# Nanobody substitutions against a Cafeteria roenbergensis protein

The target was a ribosomal protein/NADH dehydrogenase domain-containing protein from Cafeteria roenbergensis, or possibly one domain of it.

Target sequence: MARGKTLFDVVFRMTNYGVESHVTRKCWLKHPGTFLRVTEVQPNPRDGMRGEISGVMRFRGRAAADEAPERIRSALKREWVLLWDSARNEVVVPQELKAMPQDVQDAWEVAYFAPAREASKAPGSEKVATVHTGARAISGTSAAFDERLAAGRAAVEAAADRA

Starting nanobody (VHH, 114 residues): QVQLQESGGGLVQAGGSLRLSCAASGSISDIDLAGWYRQAPGKQREFVAISIFGSTDYAGSVKGRFTISRDNAKNTVYLQMNSLEPEDTAVYYCNVDTGDDDYWGQGTQVTVSA

Co-folded model of the target and the binder:
Amino acid sequence: MARGKTLFDVVFRMTNYGVESHVTRKCWLKHPGTFLRVTEVQPNPRDGMRGEISGVMRFRGRAAADEAPERIRSALKREWVLLWDSARNEVVVPQELKAMPQDVQDAWEVAYFAPAREASKAPGSEKVATVHTGARAISGTSAAFDERLAAGRAAVEAAADRA
Amino acid sequence: QVQLQESGGGLVQAGGSLRLSCAASGSISDIDLAGWYRQAPGKQREFVAISIFGSTDYAGSVKGRFTISRDNAKNTVYLQMNSLEPEDTAVYYCNVDTGDDDYWGQGTQVTVSA
């Protein structure tokens, strides 16, 4: 049985430690459009497989309930998968999702992947500040991908309401 | 292994309130998602409320009346139910998802009399 990846396994080899990238967990796949936007990564300098990761949650594509970054306590669970590589502007459909029932895959397409592919057509990486041992997102209006993602999602929700 | 124990159900008159509790045994420090579902006789189990980190969401029929909360120090998830209606009568189930497994409690009966 192939072992899963911790959040550290996913982000530590990415440009800017994956800050501003989108990840999800296998257990969240039953909630389409649920993902974490990574906002800060601080590797432990004595243990390159560990550290502190913070992010902002989106539940079923919605951002309304909270905007404050939180420290991710489940980062060591071996179930993290990448959805969007911010630095490469690359949308990734996880193999774990491809193994789920078709109605779940279709719901993910509506809630996340279709709008994310539309958002990825425009250039522009998020601004990230590199610190001595990690990376942190720079606040402001530079979250252009998230703005395009939200606009695309609003259009998809409006179409779903008509159906 | 996580075992869930619901409590706080019972009989209440319409307009009343109940607070359900779901206490987790075992390690709860890695619980990212907790929720409440309900099943009335002869119906499919339906979503009621979910808590995932700093986000919450509710079924439309309970929004504004029900509140989910967590106390991580006590390894407990709560559902505060206000302005109860007879249509809220069901067995209420706690759900906890730790990434590896999906855990459910045995359920607690809530009965709302007119």

The modelled site on the target included helical C27 and W28, strand residues such as R25, M57, E70 and I72, and loop residues such as K30, F59, R62 to D66, S74 and K77. All structures and binding outcomes here were computational predictions, and none was measured in an experiment.

## The CDR loops

The starting design served as the running best, although it could not be placed reliably on the target. G99T added a branched side chain at a CDR3 glycine whose partners were therefore unknown. Predicted affinity fell. The variant's placement was also uncertain, so no contact could explain the drop.

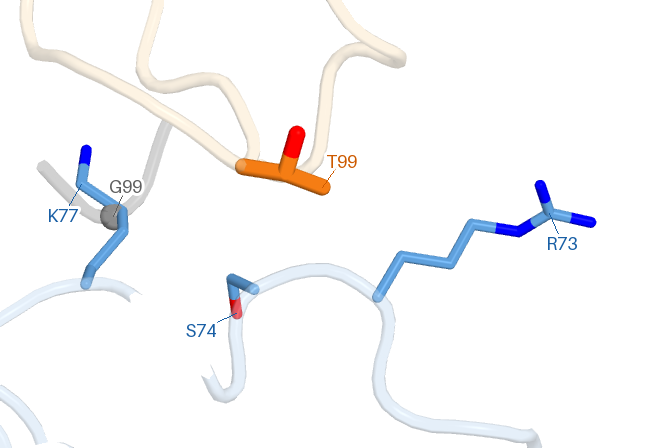
G99T near target R73, S74 and K77, with the old binder overlaid on the new pose, the old residue gray, the new one orange and the target's residues blue. The close-ups each come from a single predicted structure, whose polar contacts are dashed; only those that persist from model to model count as bonds in the text.

S29E put a negative charge in CDR1, replacing a serine with no assignable contacts. Computed binding stayed about level. No dependable pose emerged, and serine was retained.

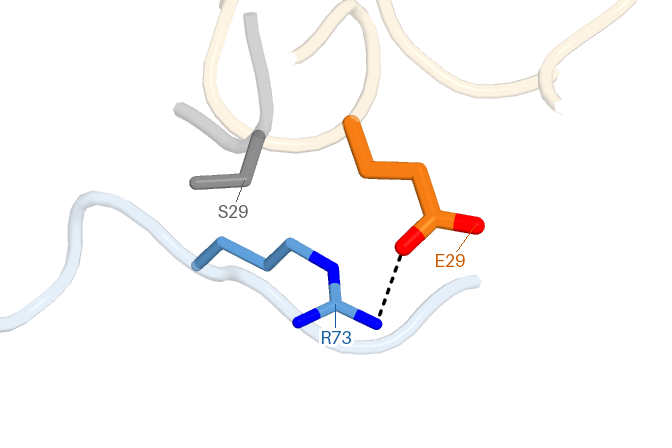
S29E beside target R73, with the old binder overlaid on the new pose.

In CDR2, I52Q exchanged a hydrophobic side chain, its neighbors still undefined, for a polar amide. The variant scored below the running best. Losing nonpolar surface may have mattered, but the pose was too doubtful to show it.

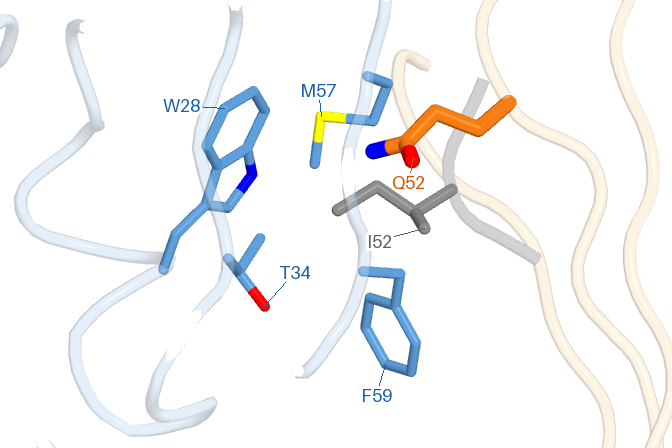
I52Q with target W28, T34, M57 and F59.

D30Y replaced a CDR1 aspartate, also without known partners, with an aromatic ring. Predicted affinity hardly moved. The binding mode remained unsettled, and the substitution was dropped.

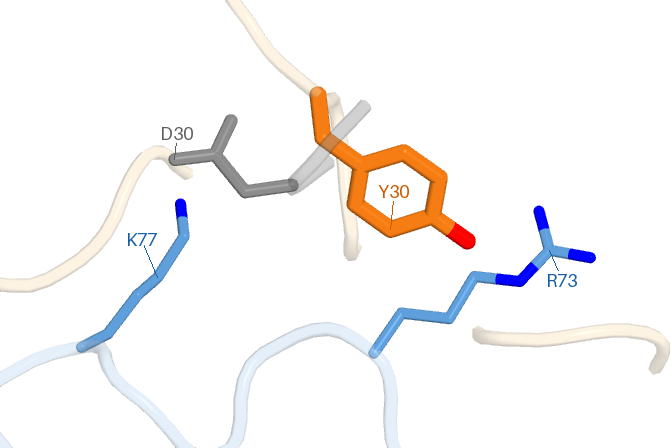
D30Y with target R73 and K77.

T98D introduced a carboxylate at a CDR3 threonine whose contacts were unresolved. It scored about even with the running best. The nanobody again lacked a reliable position, and threonine stayed.

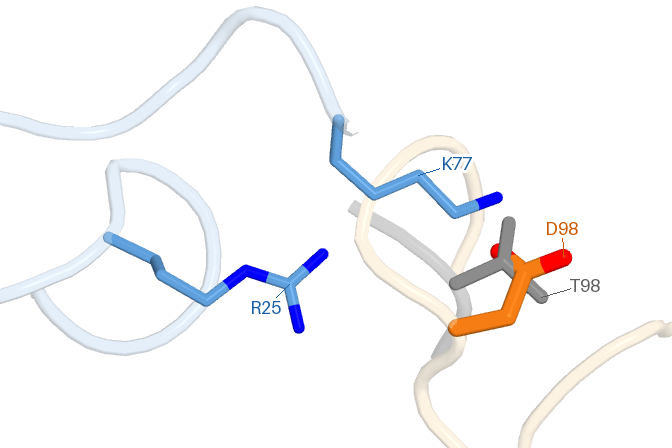
T98D with target R25 and K77.

D102W traded a CDR3 acid of undetermined role for a bulky indole. This was computed to be unfavorable. Without a trustworthy pose, the effect of lost charge could not be separated from that of added bulk.

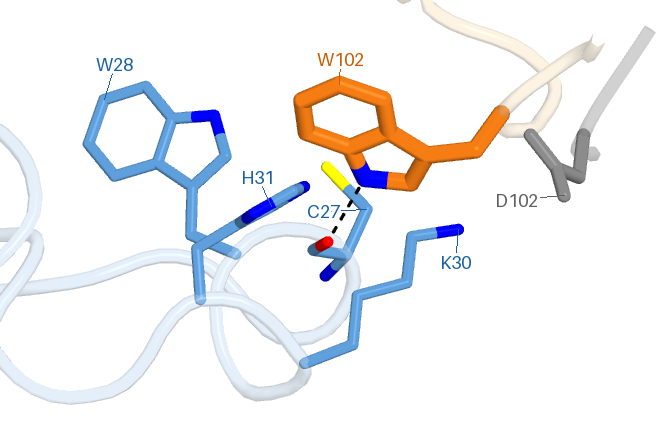
D102W with target C27, W28, K30 and H31.

N95R placed a long, positive side chain at the base of CDR3, where asparagine had no established target contacts. Computed binding went down. The uncertain complex offered no explanation, and the starting sequence remained the running best.

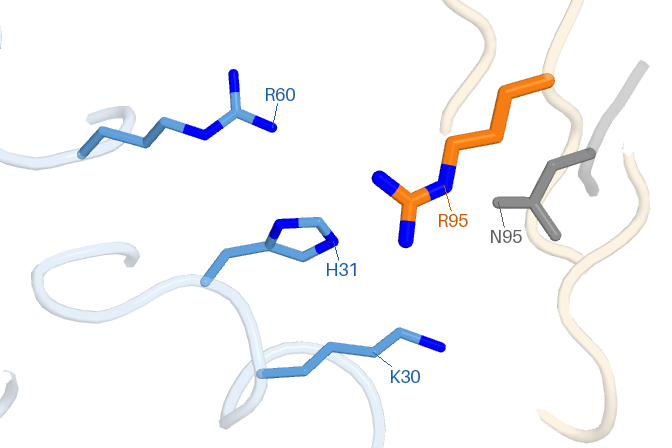
N95R with target K30, H31 and R60.

## CDR2 and the surface around target M57

I52L moved a side-chain branch one carbon farther from the backbone, at the CDR2 isoleucine whose contacts were unknown. Predicted affinity rose, and the variant became the running best. A credible pose appeared, with binder L52 resting against target W28, M57 and F59. Leucine probably fitted this hydrophobic patch better than beta-branched isoleucine, while keeping the nonpolar character that glutamine lacked.

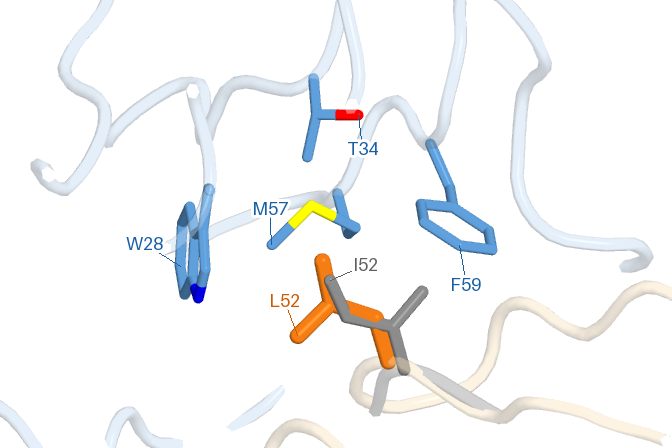
I52L with target W28, T34, M57 and F59.

F53Y added a hydroxyl to the neighboring binder ring, which lay against target W28, M57 and I72. The substitution was computed to be favorable and was carried forward with I52L. Tyrosine kept those contacts, reached target E70 and R73, and hydrogen-bonded to target S74 and the backbone of R73 and S74. Binder D30 lost its backbone hydrogen bond to target K77. The gain likely came from adding polar bonds without giving up aromatic packing.

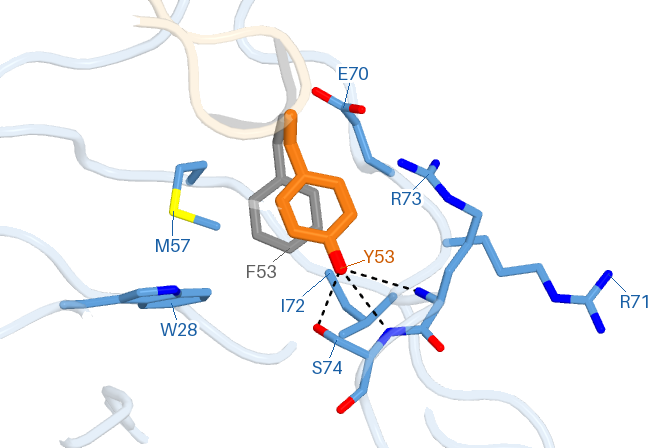
F53Y with target W28, M57, E70, I72, R73 and S74.

D57F substituted an aromatic ring for a CDR2 aspartate that touched target F59 and formed a salt bridge with target R60. Computed binding went up sharply, making this the running best. The pose shifted, and binder F57 lay along target M57, R58, F59, R62, A63 and A64. The binder's framework F47 met target F59 and R62, while binder L52 left F59. Binder Y53 gained a hydrogen bond to target R25 and lost those to the backbone of R73 and S74. Burying a broad nonpolar surface plausibly outweighed the salt bridge, though the rearrangement may also have contributed.

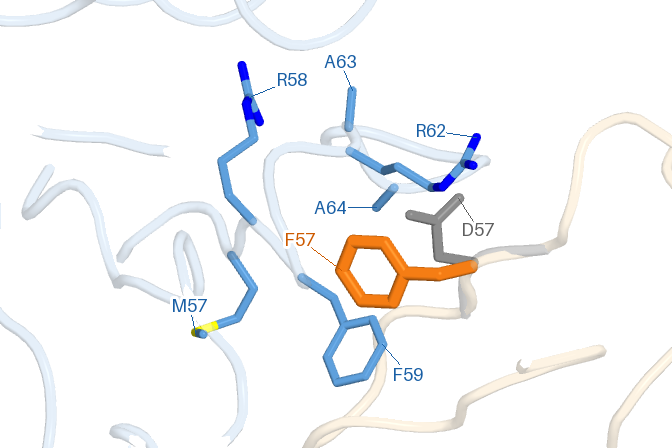
D57F with target M57, R58, F59 and R62 to A64, with the old binder overlaid on the new pose.

## CDR3 near target R25 and C27

G99R put a large cation where the binder's glycine only grazed target R25 and C27. The variant scored below the running best. Arginine touched target E79 without forming a salt bridge. Binder L33 and Y53 gained contacts with target F59 and S74, respectively, and binder D97 hydrogen-bonded to target H31. However, the salt bridge from binder D102 to target K30 disappeared, a loss that may have outweighed these additions.

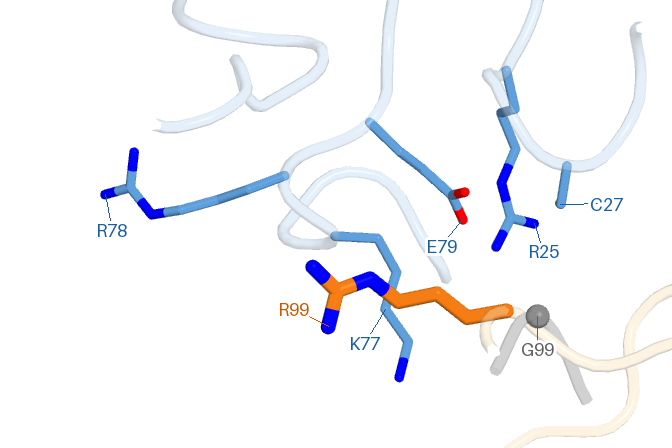
G99R with target R25, C27, K77, R78 and E79.

G99E placed the opposite charge at the same lightly engaged glycine. Predicted affinity was essentially unchanged, so glycine stayed. Glutamate formed a salt bridge with target K77 but sat near target E79, and attraction and repulsion may have cancelled. The gains at binder L33, Y53 and D97 recurred, this time with the D102 bridge intact. Neither charge, nor threonine in the starting background, had improved on glycine.

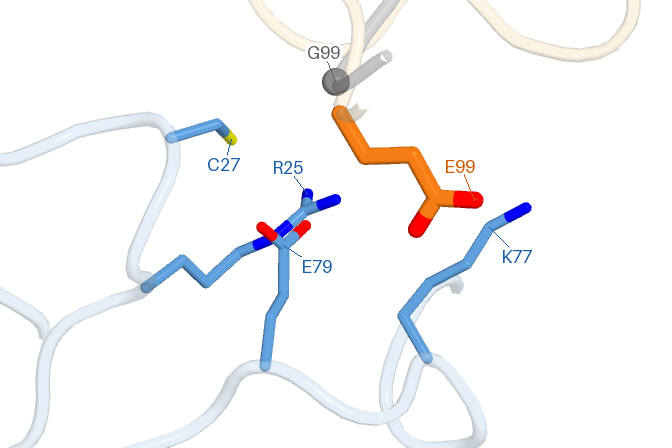
G99E with target R25, C27, K77 and E79.

## CDR2 near target E70 and W28

G54L added a hydrophobic side chain to a binder glycine whose backbone hydrogen-bonded to target E70. Computed binding held roughly steady, and the substitution was not kept. Leucine preserved that bond and leaned against E70. Binder Y53 gained contact with target S74, and binder F47 met target D161, including a hydrogen bond between their backbones. The added contacts did not account for the flat result.

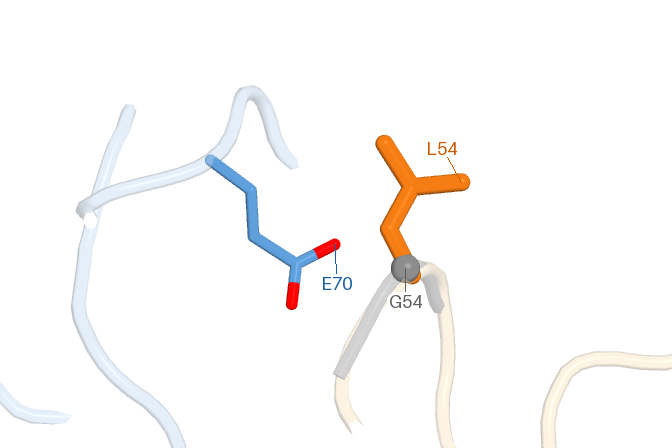
G54L beside target E70.

S55I removed the hydroxyl from a binder serine that hydrogen-bonded to target E70 through both side chain and backbone. Predicted affinity fell. Isoleucine touched target M57 and E70, but the serine's bonds were gone, as was the backbone bond from binder G54 to E70. New contacts from binder L33 to target F59 and binder Y53 to target S74 apparently could not compensate for stripping a carboxylate of these polar partners.

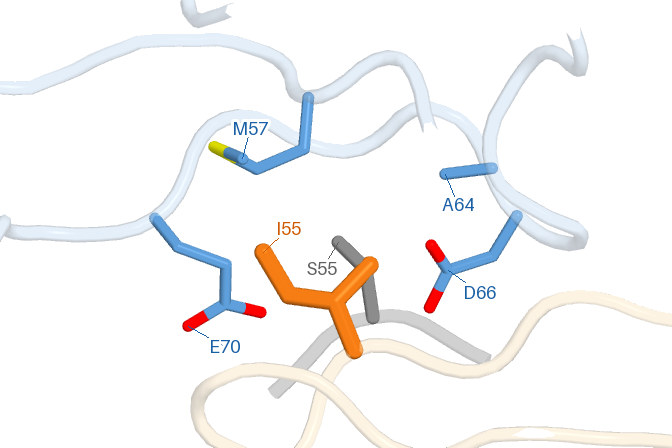
S55I with target M57, A64, D66 and E70.

L52P introduced a ring-closed residue where the binder's leucine nestled against target W28 and M57. The variant scored far below the running best. Proline retained only M57, while binder L33 picked up contact with W28. The shorter side chain probably underfilled the hydrophobic patch, and its restricted backbone may have strained CDR2.

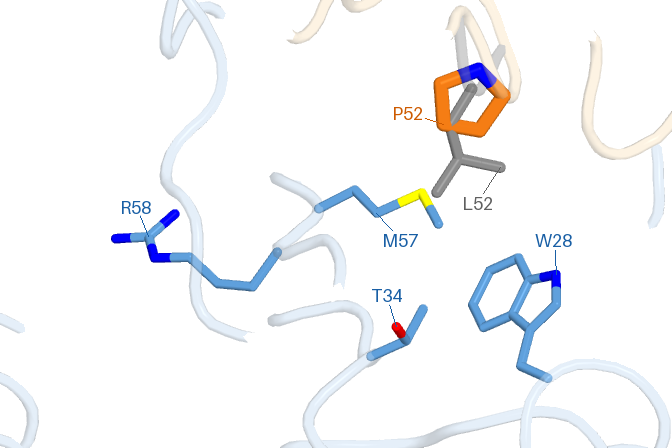
L52P with target W28, T34, M57 and R58.

## The whole interface

The best design overall was I52L/F53Y/D57F. It scored far above the start, and its interface was predicted with confidence.

Final sequence: QVQLQESGGGLVQAGGSLRLSCAASGSISDIDLAGWYRQAPGKQREFVAISLYGSTFYAGSVKGRFTISRDNAKNTVYLQMNSLEPEDTAVYYCNVDTGDDDYWGQGTQVTVSA

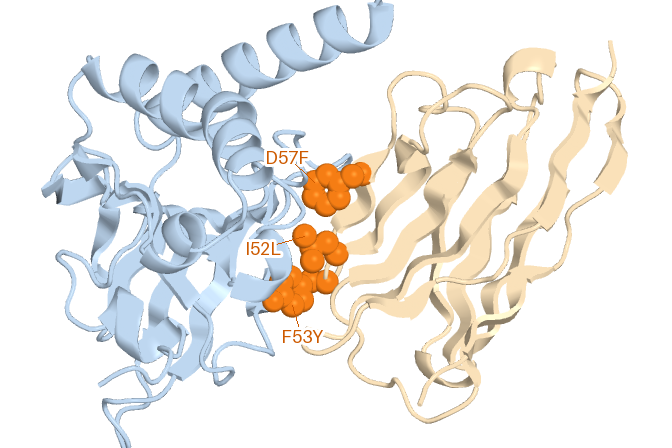
The whole final complex, with the target pale blue, the binder pale orange and the I52L/F53Y/D57F side chains as orange spheres.

The predictions favored an interface carried by CDR2, with hydrophobic side chains covering target W28, M57, F59 and I72. On the binder, this meant leucine at 52, a tyrosine at 53 that also hydrogen-bonded to target R25 and S74, and phenylalanine at 57, supported by F47 and I50 against target F59.

Beside that patch, they favored a small hydrogen-bond donor at binder position 55, which held target E70 together with the G54 backbone, while binder T56 paired backbones with target A65. Binder acids supplied salt bridges, D32 to target R25 and both D97 and D102 to target K30, although their separate contributions were not tested in this pose.

The predictions disfavored glutamine or proline at binder position 52, isoleucine at 55, and threonine or arginine at 99. Arginine at 95 and tryptophan at 102 were also unfavorable, but were tried only in the poorly placed starting design. Extra contacts from larger side chains at 54 and 99 did not by themselves raise predicted affinity.